# Tuning a minibinder against a phage tail assembly protein

The target is a phage tail assembly protein from Pseudomonadota, possibly just one domain of it.

Target sequence: MTQKAAQPDQAAIALDTPIQRGEQTITDVMLRKPRSGELRGLTLNDLLHMEAGALIKLIPRISTPMLTETDMNRLDPADLTQMGTAVAGFLLPRAMKAADSLPV

The binder is a helical miniprotein of 91 residues.

Starting binder sequence: GLKEAVDEILDAFEKIAKKNGNDGNVEQVKQKAYKLYDAVEKEAEEDEEDSSEADSLLMVAIFVIFMRYFKKYGVSSDALLSLFAFFREFA

Backbone model:
Amino acid sequence: MTQKAAQPDQAAIALDTPIQRGEQTITDVMLRKPRSGELRGLTLNDLLHMEAGALIKLIPRISTPMLTETDMNRLDPADLTQMGTAVAGFLLPRAMKAADSLPV
Amino acid sequence: GLKEAVDEILDAFEKIAKKNGNDGNVEQVKQKAYKLYDAVEKEAEEDEEDSSEADSLLMVAIFVIFMRYFKKYGVSSDALLSLFAFFREFA
């Protein structure tokens, strides 16, 4: 299977507010498309509407580096919104995926 | 109704884009959103039982389009949060 780097199953998020984890500073987070099992205990509606509680539970399961609940609870709201947008984009039905096209 | 919500959200998004000097491409993005609205309306008329779920998905899709547009052109975090707050009023 040939895969392009621009495939919409991953999203790179440059944090406006880096996460401090001891001596480590996280400035960028990669999110991948969740598998159906990773959605256990969460509703698609909550995720599509970017409910903070649902995102706090999901994003640790799909982030690299892996974020903790503490990281998520301290996350800048603009960074959470960007992550939530990526998650919503992963979960939109194929009929809505035409929305992924941007003007040149 | 849905059309009014789409019109209001797109007007707000355009206003934010113009404030950031990126209005040259926003019209094309708005046209993509309206095309998606038209397609959703036509499918809802044919197969429709739960039109409120399709309406909600459309609003999410429109928001995703504009968030990706703003991310591509580097708009401020405050502009993104304004977009999100406005979206949440209609979702």

The site is largely helical, with adjoining loops. It includes the target's Leu48, His49 and Met50, a stretch from Pro77 to Thr85, and Leu92, Pro93 and Met96 toward the C terminus. The binder faces it mainly with helices 3 and 4.

Every structure and every effect on binding described here comes from computation rather than experiment. Each variant is made from, and compared with, the best design so far, called the template. Mutated residues always belong to the binder.

## Glutamate 49 to methionine

Mutating glutamate 49 to methionine renders the binder less potent in the prediction. This loop position makes no lasting contact with the target as either residue, so the contacts do not explain the loss. The starting design remains the template.

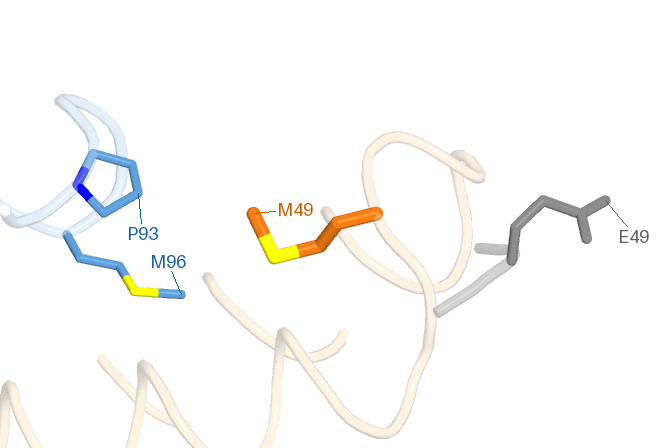
Glutamate 49 to methionine near the target's Pro93 and Met96, with the old binder laid onto the new pose, the old side chain gray, the new one orange and target residues blue. Each close-up shows one of several predicted models, with close polar atoms joined by dashes; the discussion ignores those that don't recur across predictions.

## Leucine 57 to tyrosine and leucine 80 to glutamine

Here's what this pair of mutations does to the binder: it raises predicted affinity. In helix 3, Leu57 rests against the target's Pro93 and Met96, and the larger tyrosine ring also reaches Leu48. In helix 4, Gln80 hydrogen-bonds to the target's Gln82, which leucine could only lean against.

Both changes plausibly match side chain to surroundings, although neither is tested alone. The binder's Ser56 loses its hydrogen bond to the target's His49. This variant becomes the template.

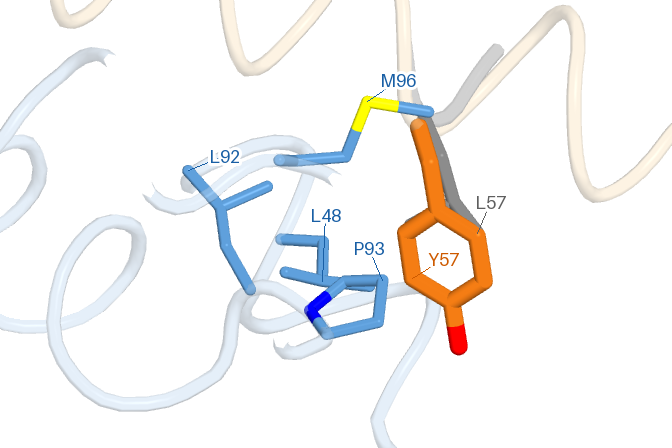
Leucine 57 to tyrosine, with the target's Leu48, Leu92, Pro93 and Met96.

## Alanine 39 to lysine, phenylalanine 66 to leucine, phenylalanine 84 to leucine and arginine 88 to lysine

These substitutions together enhance predicted affinity for the target. In helix 4, Leu84 keeps phenylalanine's contacts with the target's Met50 and Thr81 using less bulk. Lys88 trades arginine's salt bridge to the target's Glu51 for a hydrogen bond to the Met50 backbone, and also lies against that residue.

Lys39 in helix 2 only grazes the target's Ala95 and Ala98, and position 66 in helix 3 stays out of contact. A closer fit around Met50 may be responsible, but no single mutation can be credited. All four enter the template.

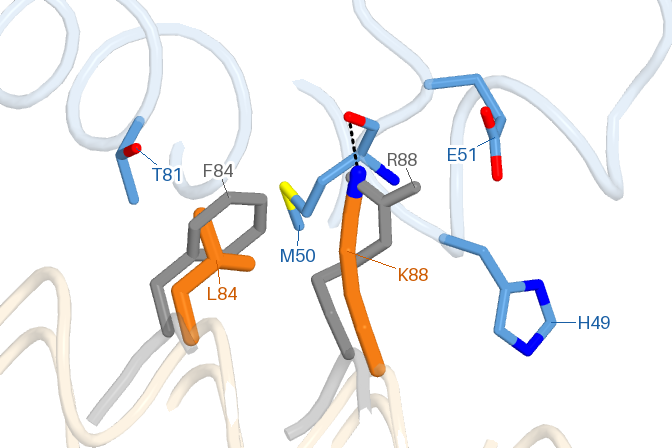
Phenylalanine 84 to leucine and arginine 88 to lysine, with the target's His49, Met50, Glu51 and Thr81.

## Alanine 61 to methionine and leucine 81 to proline

These mutations render the binder far less potent in the model, which finds no reliable bound arrangement. In the template, Ala61 in helix 3 sits against the target's Leu92 and Met96, and Leu81 in helix 4 meets its Pro77. Methionine may crowd the first spot, while proline, lacking a backbone NH, may disturb helix 4. The template stands.

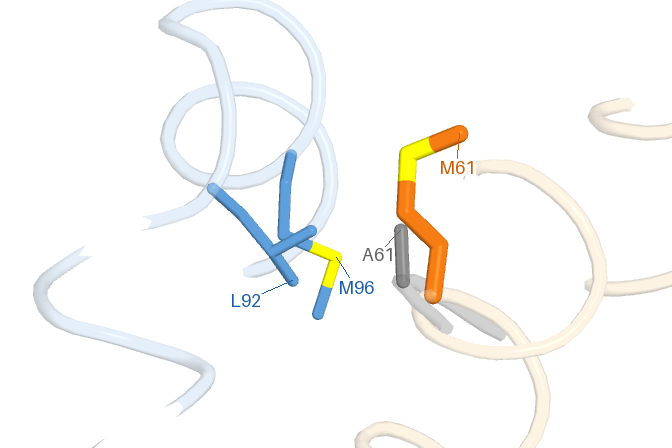
Alanine 61 to methionine, with the target's Leu92 and Met96.

## Alanine 54 to serine, phenylalanine 63 to isoleucine, leucine 84 to valine and lysine 88 to arginine

Here's what this combination does: it lowers computed affinity. In helix 3, position 54 still just brushes the target's Met96, and Ile63 retains contact with Met50. The shorter Val84 keeps the target's Thr81 but loses Met50.

Arg88 hydrogen-bonds to the backbone of the target's His49 and Met50, without nestling against Met50 as lysine does. Thinner coverage of that methionine is a plausible cost. The template is kept.

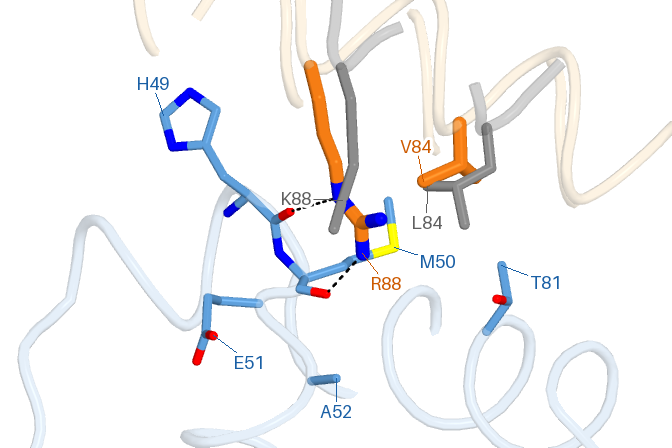
Lysine 88 to arginine and leucine 84 to valine, with the target's His49, Met50, Glu51, Ala52 and Thr81.

## Lysine 88 to threonine

The lysine 88 to threonine substitution reduces predicted affinity. Threonine only skims the target's His49, giving up both the backbone hydrogen bond and the nonpolar contact with Met50. This single mutation shows that Lys88 contributes in the model, probably through its long hydrocarbon stem and polar tip. Lysine stays.

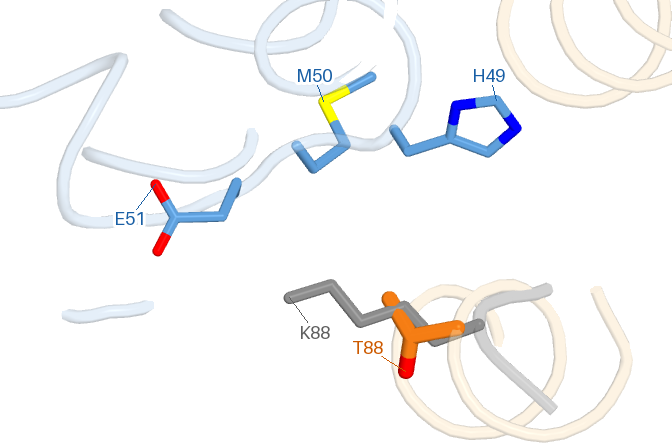
Lysine 88 to threonine, with the target's His49, Met50 and Glu51.

## Valine 60 to alanine

Mutating valine 60 to alanine renders the binder more potent in the prediction. From helix 3, valine touches the target's Leu48, His49 and Leu92, whereas alanine retains only Leu48. Elsewhere, the binder's Phe87 gains contact with the target's Met50, while its Val40 and Ala91 lose contact with Met96 and His49 respectively.

A smaller side chain may let the helix settle more comfortably, even though it touches less itself. Ala60 joins the template.

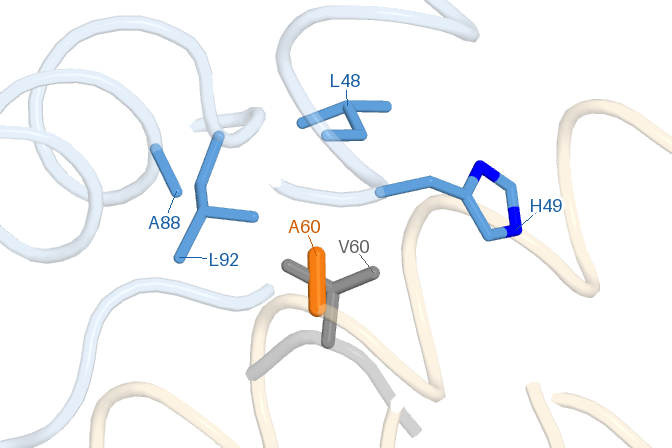
Valine 60 to alanine, with the target's Leu48, His49, Ala88 and Leu92.

## Glycine 24 to lysine, glutamine 28 to lysine, lysine 72 to alanine and leucine 84 to alanine

Here's what these mutations do: they lower modelled affinity. Loop position 24 remains out of contact. Position 28 in helix 2 loses a faint contact with the target's Pro103, as does position 72 in helix 3 with Leu102 and Pro103.

Ala84 no longer reaches the target's Met50 and hardly meets Thr81, and the binder's Lys88 loses its hydrogen bond to Met50. Lost support there is a likely, though unisolated, cause. The template is unchanged.

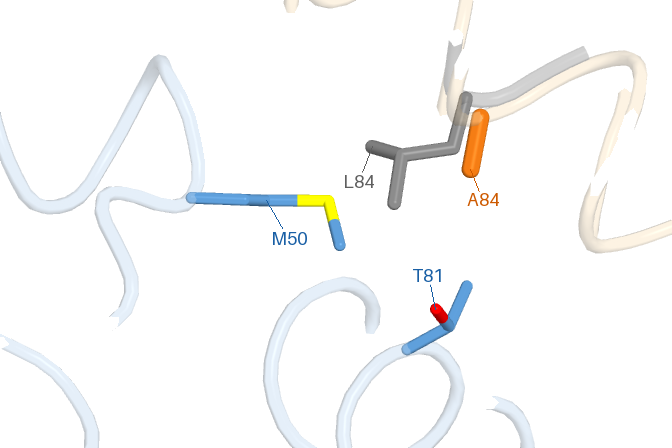
Leucine 84 to alanine, with the target's Met50 and Thr81.

## Alanine 60 to tyrosine

The alanine 60 to tyrosine substitution sharply reduces predicted affinity. Tyrosine keeps the target's Leu48 and adds contact and a hydrogen bond with His49. However, the binder's Ala61 parts from the target's Leu92, and its Phe87 from His49 and Met50. The ring probably wedges the surfaces apart, consistent with alanine also outperforming valine. Ala60 remains.

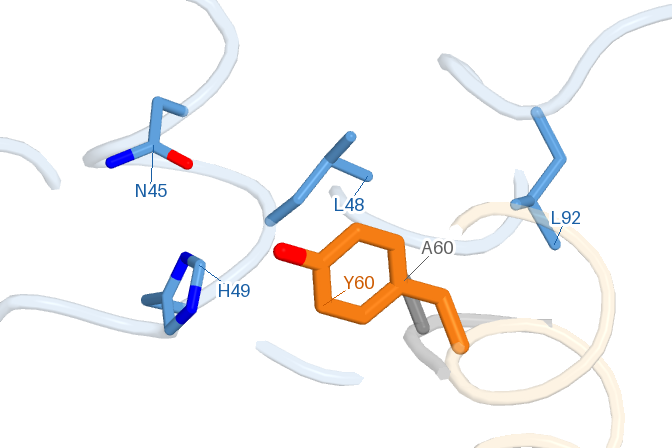
Alanine 60 to tyrosine, with the target's Asn45, Leu48, His49 and Leu92.

## Alanine 91 to asparagine

Mutating alanine 91 to asparagine renders the binder less potent in the model. At the binder's C terminus, alanine just grazes the target's His49, while asparagine rests against it and forms a hydrogen bond. Meanwhile, the binder's Tyr57 loses the target's Leu92. An exposed hydrogen bond competes with water and may not repay lost nonpolar contact. The mutation is dropped.

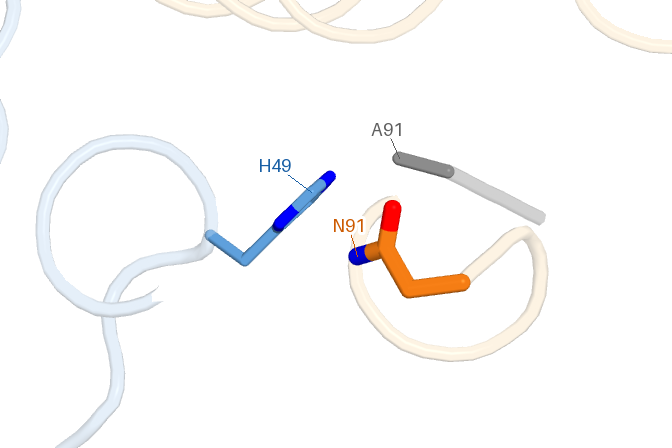
Alanine 91 to asparagine, with the target's His49.

## Alanine 61 to tyrosine

Here's what alanine 61 to tyrosine does: it greatly lowers predicted affinity. Tyrosine keeps the target's Leu92 but loses Met96. The binder's Tyr57, one turn away, separates from Leu92 and Pro93, and its Phe87 leaves the target's Met50. There appears to be little room at position 61, so alanine is retained.

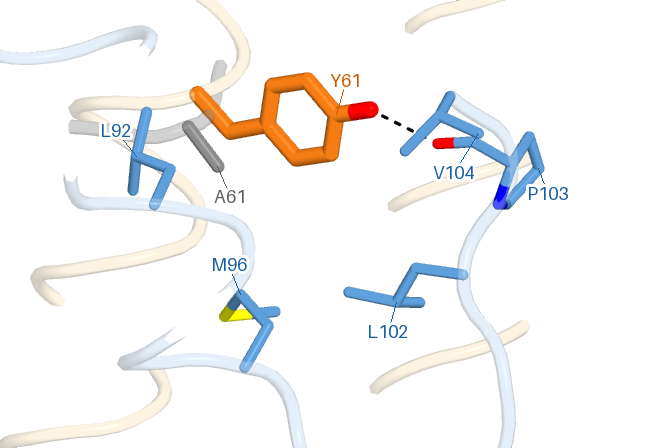
Alanine 61 to tyrosine, with the target's Leu92, Met96, Leu102, Pro103 and Val104.

## Tyrosine 73 to phenylalanine, serine 77 to tyrosine, leucine 84 to threonine and lysine 88 to leucine

These substitutions strongly reduce computed affinity. Position 73 in helix 3 has no stable contact before or after. In helix 4, Tyr77 replaces serine's hydrogen bond to the target's Asp16 with contact at Ala78.

Thr84 keeps the target's Thr81 but loses Met50, and Leu88, whose side chain cannot hydrogen-bond, only brushes His49 and Met50. Helix 4 seems to loosen at both ends, though the blame cannot be divided. The template stands.

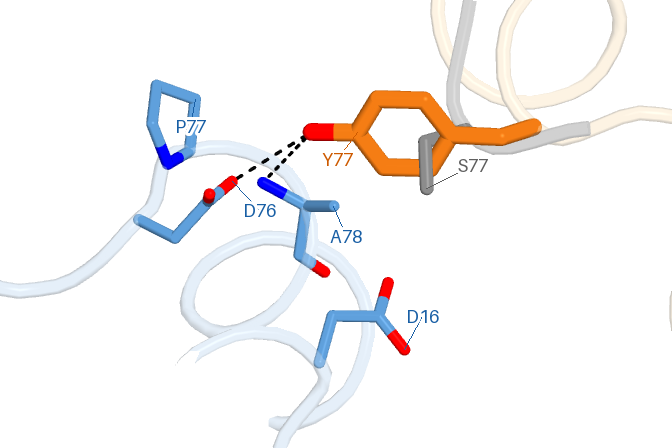
Serine 77 to tyrosine, with the target's Asp16, Asp76, Pro77 and Ala78.

## Leucine 36 to tyrosine and lysine 71 to valine

This pair renders the binder much less potent in the prediction. In helix 2, Leu36 lightly touches the target's Met96, whereas tyrosine lies against Ala95 and Ala98. In helix 3, Val71 loses lysine's faint contacts with the target's Ala12 and Gln82.

The binder's Tyr57 loses the target's Pro93 and Met96, and its Ala61 loses Leu92. Despite new contacts nearby, this target segment may be pushed out of its preferred fit. Neither mutation is kept.

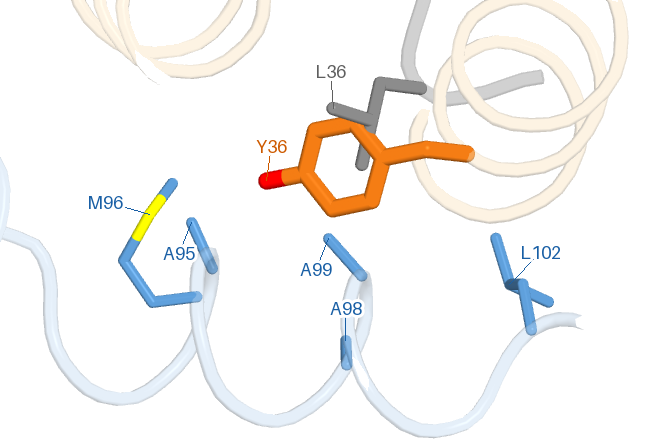
Leucine 36 to tyrosine, with the target's Ala95, Met96, Ala98, Ala99 and Leu102.

## Alanine 61 to isoleucine, lysine 72 to methionine, serine 77 to histidine and leucine 81 to valine

Here's what this set does: it steeply lowers predicted affinity, leaving no trustworthy model of the complex. In the template, Ala61 meets the target's Leu92 and Met96, Lys72 grazes Leu102 and Pro103, Ser77 hydrogen-bonds to Asp16, and Leu81 touches Pro77. Crowding by isoleucine would fit the other results at position 61, but any of the mutations could contribute. The template is retained.

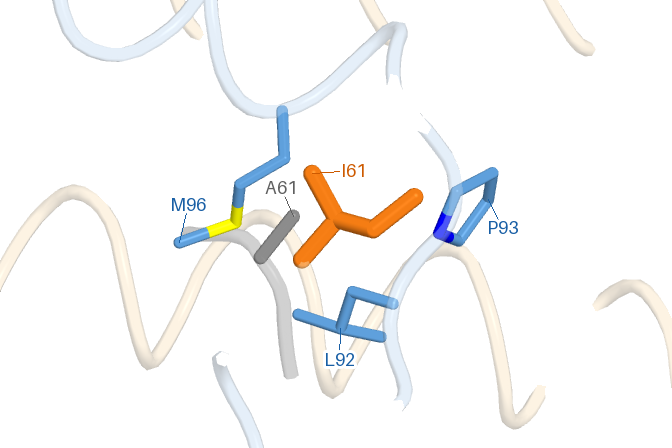
Alanine 61 to isoleucine, with the target's Leu92, Pro93 and Met96.

## Serine 56 to tyrosine and lysine 88 to tyrosine

These substitutions markedly reduce modelled affinity. In helix 3, Tyr56 lies against the target's Asn45 and His49 but forfeits serine's hydrogen bond to Asn45. Tyr88 preserves both of lysine's interactions with the target's Met50, so those alone are not enough. The added bulk may shift the binder, whose Tyr57 loses the target's Leu92. Both mutations are discarded.

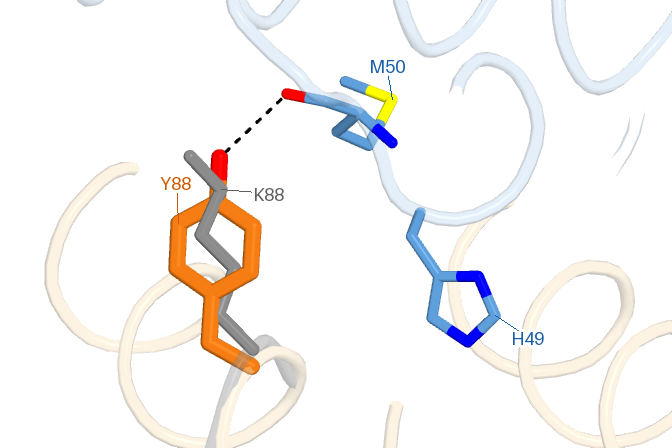
Lysine 88 to tyrosine, with the target's His49 and Met50.

## Glutamate 43 to alanine

Mutating glutamate 43 to alanine renders the binder neither clearly more nor less potent in the prediction. Neither side chain engages the target from this spot in helix 2, and alanine suits a helix well. The template keeps glutamate.

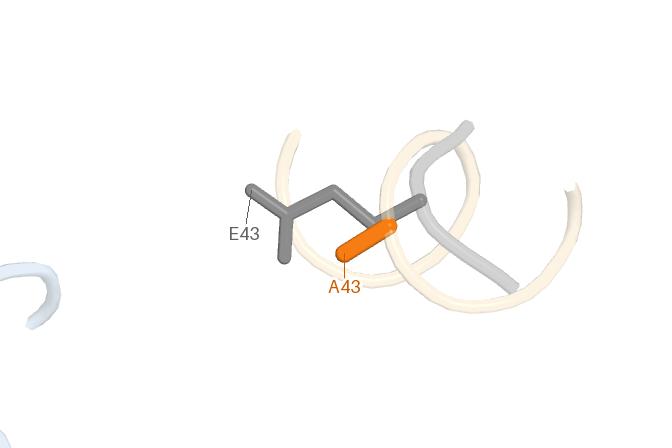
Glutamate 43 to alanine, with no target residue close enough to draw.

## Phenylalanine 63 to tyrosine

Here's what phenylalanine 63 to tyrosine does: it substantially lowers predicted affinity. The ring still meets the target's Met50 and now also touches and hydrogen-bonds to Thr85, while the binder's Met67 loses Thr85. The added hydroxyl may displace that neighbor and be costly to strip of water. Phenylalanine stays.

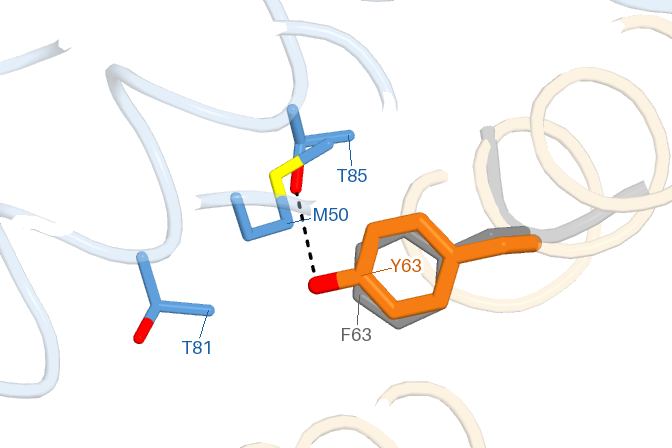
Phenylalanine 63 to tyrosine, with the target's Met50, Thr81 and Thr85.

## The resulting design

The best design is the template established by valine 60 to alanine, which also carries Lys39, Tyr57, Leu66, Gln80, Leu84 and Lys88. Its predicted binding is far better than that of the starting design, and its interface is modelled with confidence.

Final binder sequence: GLKEAVDEILDAFEKIAKKNGNDGNVEQVKQKAYKLYDKVEKEAEEDEEDSSEADSYLMAAIFVILMRYFKKYGVSSDAQLSLLAFFKEFA

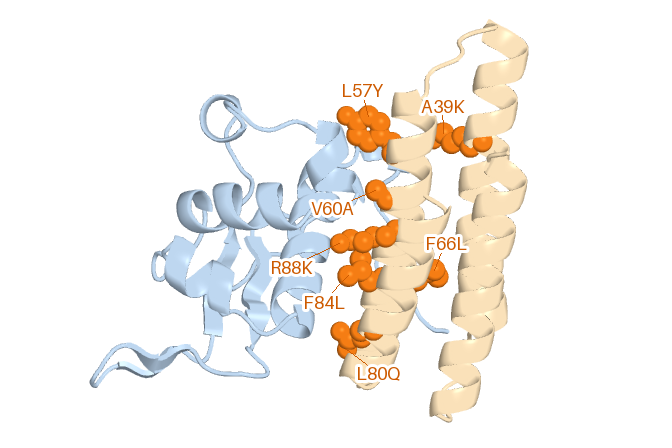
The whole final complex, with the target pale blue, the binder pale orange and side chains that differ from the start as orange spheres.

## What this target wants from a binder

The predictions favor a closely fitted, mostly nonpolar face on helices 3 and 4. In helix 3, Tyr57 spreads across the target's Leu44, Leu48, Leu92, Pro93 and Met96, while positions 60 and 61 do best as small alanines. Around the target's Met50, the favored arrangement is phenylalanine at 63 and 87, leucine at 84, and lysine at 88 reaching the backbone.

The best design also has polar partners at the margins, with the binder's Ser56, Ser77 and Gln80 bonding to the target's Asn45, Asp16 and Gln82 respectively. These choices, like Tyr57 and Leu84, are only varied alongside other mutations, so their individual value is less certain.

The predictions disfavor bulk at 60 or 61, a hydroxyl on the ring at 63, and a short side chain at 88 or, more tentatively, at 84. They also warn against adding a hydrogen bond at the expense of existing nonpolar contacts, as seen at positions 60, 63 and 91.